Designing a minibinder for a DUF6877 domain-containing protein

A helical surface that mixes greasy side chains with amides and charges poses a chemical problem: a binder must cover the nonpolar patches without leaving polar groups buried and unpaired. The target here, a DUF6877 domain-containing protein from Carnobacteriaceae, offers such a surface to an 88-residue minibinder. All structures and binding effects described here are computed, not measured in a laboratory.

Target sequence: MSYEKEIVKALENVPNDIALPVLMDINMRITGWIAGGGNPNDDYIKQQVRYAKNIGQKYGQQKKPLTAGKQSQ

Starting binder: MEELKELAKEFLEVFKSMPGDIRGLDGDELREIVIKEALKSGKVNIGFIFKFLNKAASEKKKLSVEELEEILEEVLEEEIEEEEEEEE

Folding the sequences together gives this model.
Amino acid sequence: MSYEKEIVKALENVPNDIALPVLMDINMRITGWIAGGGNPNDDYIKQQVRYAKNIGQKYGQQKKPLTAGKQSQ
Amino acid sequence: MEELKELAKEFLEVFKSMPGDIRGLDGDELREIVIKEALKSGKVNIGFIFKFLNKAASEKKKLSVEELEEILEEVLEEEIEEEEEEEE
Repeated sequence: MSYEKEIVKALENVPNDIALPVLMDINMRITGWIAGGGNPNDDYIKQQVRYAKNIGQKYGQQKKPLTAGKQSQ
Repeated sequence: MEELKELAKEFLEVFKSMPGDIRGLDGDELREIVIKEALKSGKVNIGFIFKFLNKAASEKKKLSVEELEEILEEVLEEEIEEEEEEEE
């Protein structure tokens, strides 16, 4: 899975007020890294993915897959 | 998918209304415009926005409104194709 898809997945459940500024920050960091000659496979890019995942865990809406039929109580 | 097309139209309307038409827009200016418009409208697709901003920044130049429209259409087509392939 591409780092772009991983970031999107991590943030898709986050409220827009948080997700959009985070996305903006990540986009700025990644595009600046690559423009400076950096490689999209570098650890720096992986750190951005990890950052997005941490934000998703901390601020993600409770739209989790509860509807996946777990514990129908 | 009509939501993505509407979002793209809204971005284009904002781009066309800006006084930056003489010089075009770079990735930093686009980023702020797109994020502000998405927050204002409440219509947000993170994947669409992220792909658009990444493509625009990869051009490594200021982009005219026409170039931005072409990029938006490319991202729309890619998002539609990816969702169709994943469902099958």

Each candidate is made from and compared with the baseline, the best design so far. Residues belong to the binder unless assigned to the target.

1. What does S58L do in helix 3? Predicted affinity stays about the same. Serine has no steady contact, whereas leucine lies against target T31 and I34, and E82 now also rests on target K5. The added contact brings no clear benefit, so the starting design remains the baseline.

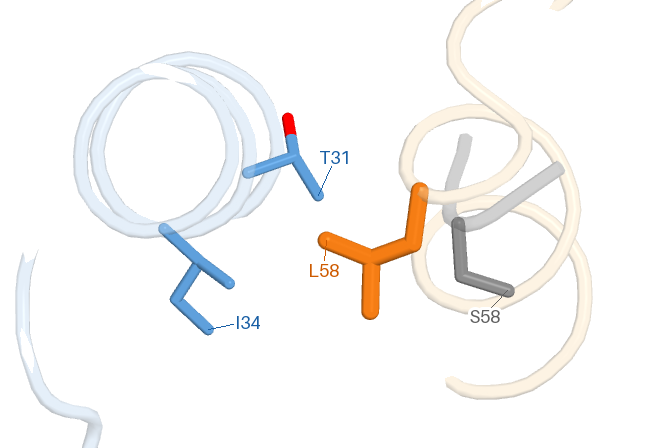
S58L near target T31 and I34, with the old side chain gray, the new one orange and target residues blue. Throughout, dashed lines are the polar contacts of just the one model drawn; the text follows the consensus of the predictions, so the two can differ.

2. How does V44L/G47L/I49V/N54H fare? The modelled interface deteriorates sharply, and the candidate is dropped. In the baseline, loop residue V44 touches target N16 and L20, G47 grazes target V8, I49 meets target L23, and N54 hydrogen-bonds to target E4 and N27. The candidate has no reliable placement, so crowding or lost hydrogen bonds are only possible explanations.

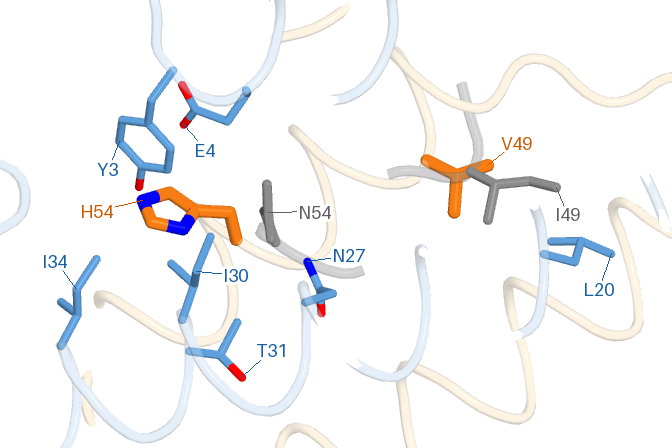
N54H and I49V, with target residues including E4, L20 and N27.

3. What follows from N54Y alone? It is predicted to weaken binding and is not kept. The complex cannot be modelled with confidence, but a bulky tyrosine probably cannot reproduce the hydrogen bonds that the compact asparagine makes to target E4 and N27.

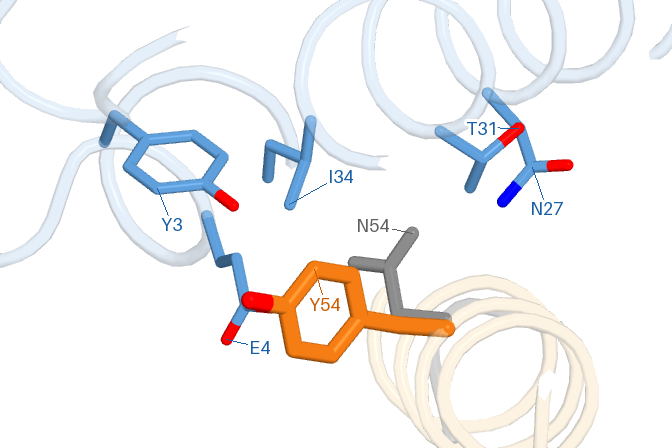
N54Y laid onto the baseline's pose, near target Y3, E4 and N27.

4. What is the effect of R31K/I46F/F50Y/E82D? Predicted affinity decreases greatly, leaving the baseline in place. R31 originally lies along target M24 and M28 and hydrogen-bonds to target N27, I46 and F50 cover the patch around target V8 and L23, and E82 pairs with target K5. The new arrangement is uncertain. Larger side chains may overfill the patch while shorter charged ones miss their partners.

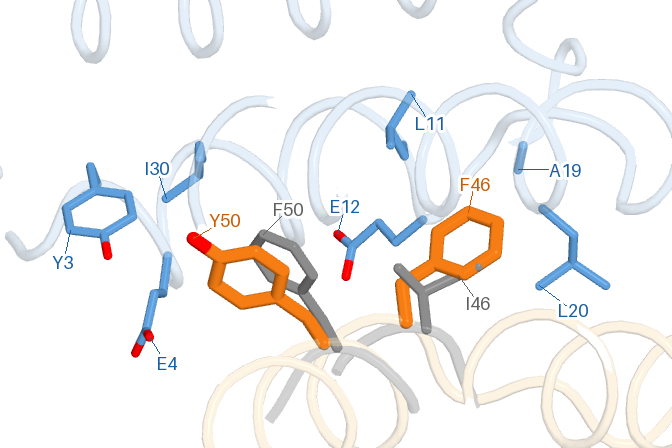
I46F and F50Y laid onto the baseline's pose, with target residues including E4, L11 and L20.

5. How does the complex respond to L53Q/N54L? The modelled interaction gets weaker, and both substitutions are discarded. L53 normally rests against target N27, to which N54 hydrogen-bonds. No dependable pose emerges, but leucine's side chain cannot hydrogen-bond, so exchanging the polar and nonpolar positions plausibly mismatches this surface.

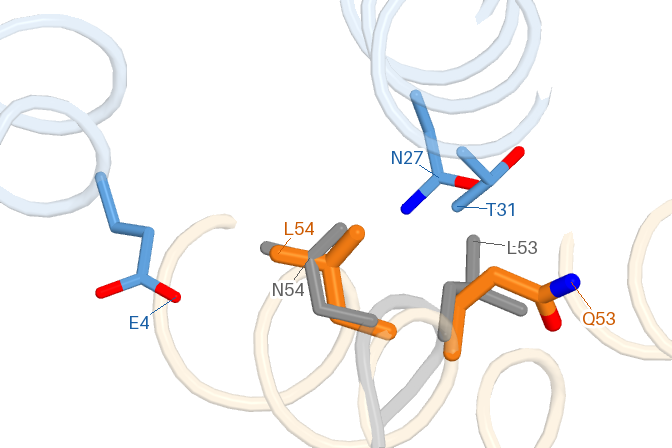
N54L and L53Q near target E4, N27 and T31.

6. What happens with R31N/L39I in helix 2? The pair is predicted to destabilize the complex and is set aside. Asparagine lacks the long chain that R31 lays over target M24 and M28, and isoleucine branches differently from L39, which touches target N16 and L20. Either could matter, since the candidate's contacts are unresolved.

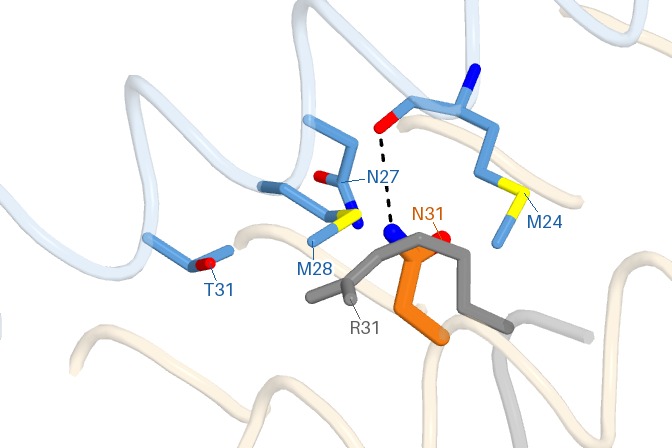
R31N near target M24, N27, M28 and T31.

7. Where does F11L/D28N/N54T lead? The modelled interface improves, making this the baseline. Positions 11 and 28 have no steady target contact before or after. T54 keeps the hydrogen bond to target N27 but not the one to target E4, and E82 loses its salt bridge to target K5. A small hydroxyl evidently fits at 54, though these contacts do not explain the gain.

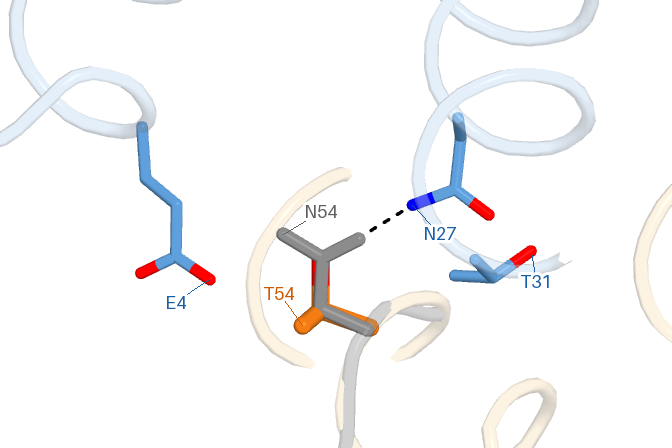
N54T near target E4, N27 and T31.

8. What comes of V44I/I49E/F50L? The modelled interaction gets much weaker, so the baseline stands. V44 touches target N16 and L20, I49 meets target L23, and F50 spans target E4, I7, L23 and N27. With no trustworthy pose, the likely but unseparated causes are a charge beside nonpolar target L23 and the loss of a broad aromatic ring.

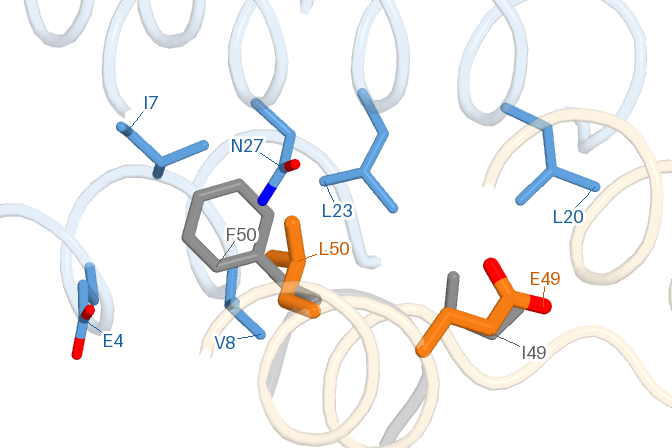
F50L and I49E laid onto the baseline's pose, with target residues including I7, L23 and N27.

9. How does T54N/S58E compare? Predicted affinity decreases, and T54 and S58 stay. Asparagine again hydrogen-bonds to target E4 as well as N27, and A57 gains contact with target T31. Where serine brushes target T31, glutamate finds no steady partner. Restoring a hydrogen bond does not ensure improvement, although neither substitution can be blamed alone.

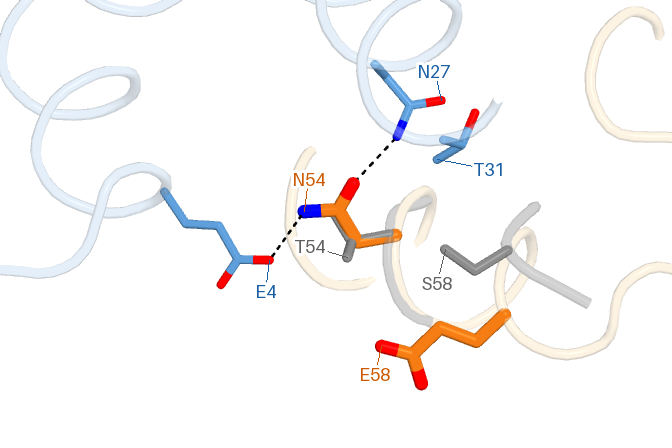
T54N and S58E near target E4, N27 and T31.

10. What does I46L/S58L do? It is predicted to strengthen binding and becomes the baseline. L46 keeps isoleucine's contacts with target V8 and L23 and adds target L11 and L20. L58 extends from serine's light touch on target T31 to cover target T31, I34 and A35, while some neighbouring contacts shift. Wider nonpolar coverage probably helps. The earlier neutral result for S58L points toward I46L, but it came from a different baseline.

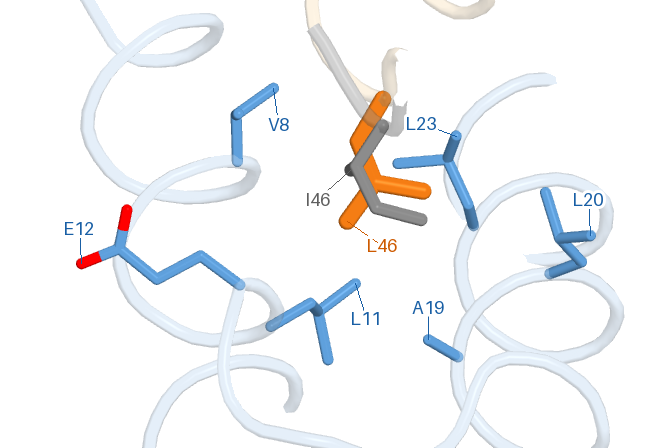
I46L with target residues including V8, L11, L20 and L23.

11. What is the result of L39M/L53S/A57E? The modelled interface deteriorates, and none is retained. M39 stays on target L20 but trades target N16 for D17, and E57 touches target T31 as alanine does. L53 sits against target M24, which serine only skims, and V34 also loses that methionine. Uncovering its greasy side chain is a plausible cost.

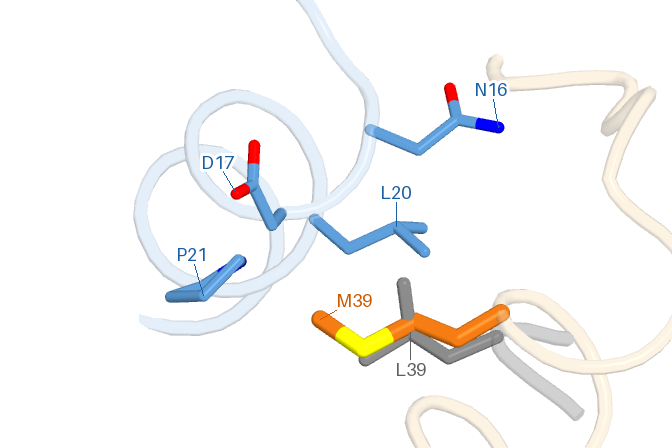
L39M near target N16, D17, L20 and P21.

12. How does M1P/D21S/I35A/A57G perform? Predicted affinity increases, and all four carry forward. Positions 1 and 21 make no steady contact. A35 keeps target M24 but gives up target L20 and P21, and G57 all but lets go of target T31. Meanwhile A38 meets target L20, and K60 hydrogen-bonds to the backbone of target A35. Smaller side chains may let the helices settle closer.

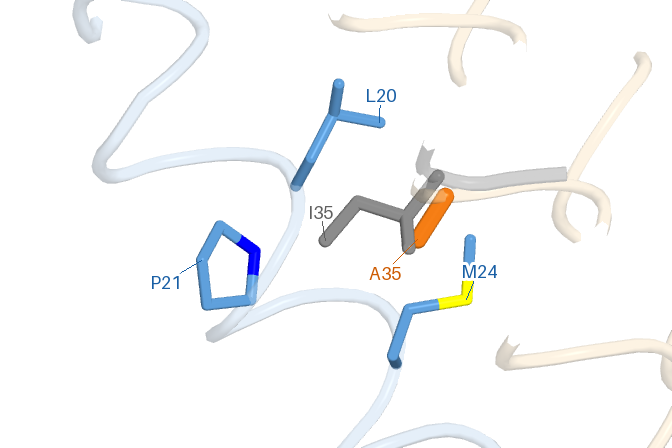
I35A near target L20, P21 and M24.

13. What about N28F/K60M? The modelled interaction is essentially unchanged, as is the baseline. Phenylalanine lies against target M28, which asparagine scarcely reaches. M60 still touches target A35 but lacks lysine's hydrogen bond to its backbone. The gain and loss may cancel, or both may be minor.

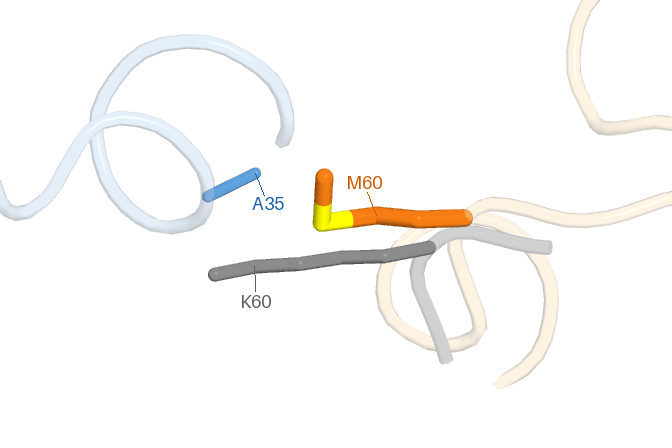
K60M beside target A35.

14. What does E79Q do in helix 4? It is predicted to stabilize the complex and joins the baseline. Neither side chain steadily touches the target. Elsewhere, K51 forms a salt bridge with target E4, and F50 exchanges target I26 for Y3. Removing a negative charge may free K51 or ease repulsion, but any such effect is indirect.

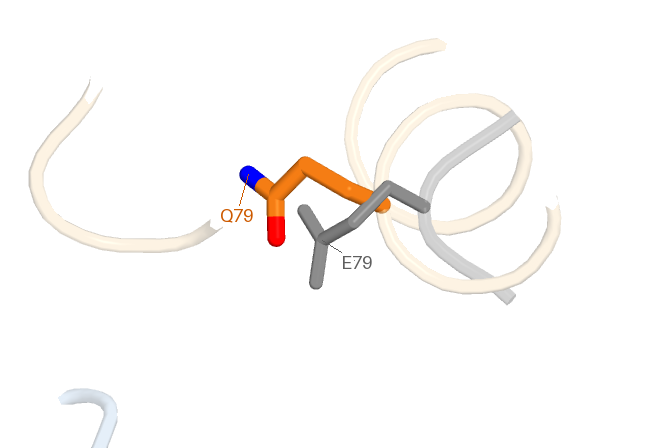
E79Q, with no target residue close enough to draw.

15. How does K5R/I22K/K61R/V75A fare? The modelled interaction gets stronger, giving a new baseline. None of these positions has a steady target contact before or after, so the contacts offer no explanation.

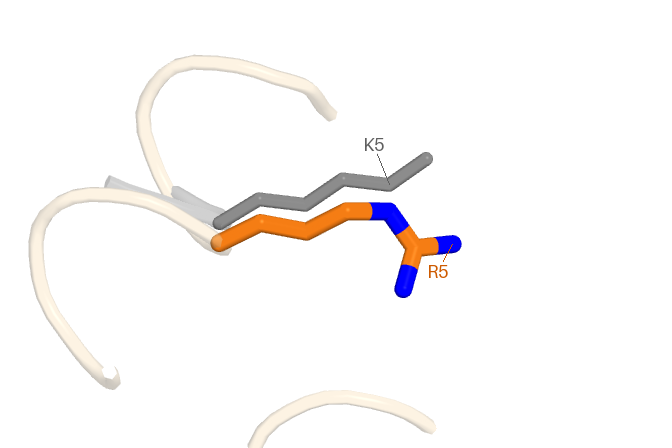
K5R, with no target residue close enough to draw.

16. What is the effect of K36E in helix 2? Predicted affinity holds roughly level, and K36 stays. Neither lysine nor glutamate engages the target steadily, which may be why the charge reversal matters so little.

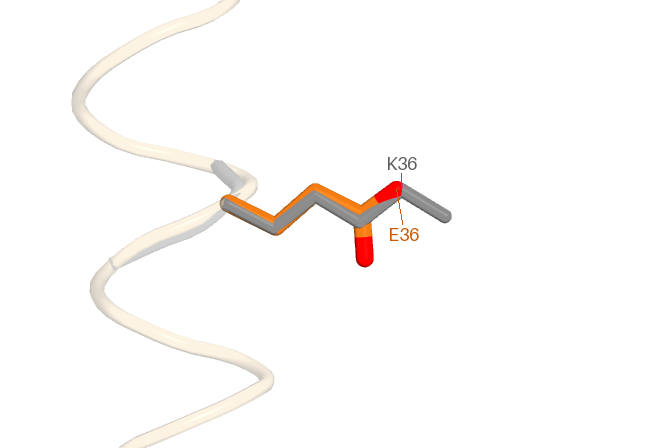
K36E, with no target residue close enough to draw.

The best design overall is candidate 15, with a confidently modelled interface and predicted binding far stronger than at the start.

Final binder: PEELRELAKELLEVFKSMPGSKRGLDGNELREIVAKEALKSGKVNLGFIFKFLTKAGLEKRKLSVEELEEILEEALEEQIEEEEEEEE

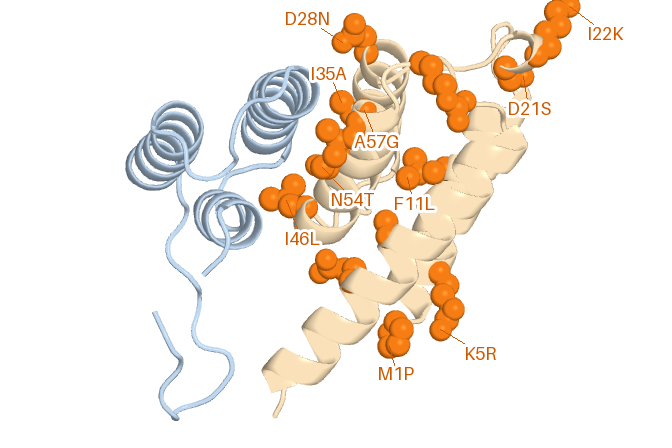
The whole final complex, target pale blue and binder pale orange, with side chains that differ from the start as orange spheres.

The predictions favor nonpolar coverage of target V8, L11, L20, L23 and M24, supplied by L39, V44, L46, I49, aromatic F50 and L53, with compact V34, A35 and A38 alongside. R31 lends its long chain to target M24 and M28, and L58 covers target T31, I34 and A35. Position 54 appears to suit a small hydrogen-bonding side chain, such as threonine, facing target N27. At the rim, K51 pairs with target E4, E82 again pairs with target K5, and K60 reaches the backbone of target A35.

The predictions argue most directly against tyrosine at 54. More tentatively, because the substitutions come in groups, they discourage a shorter side chain at 31, a ring at 46, a charge at 49, replacing F50, and a polar side chain at 53.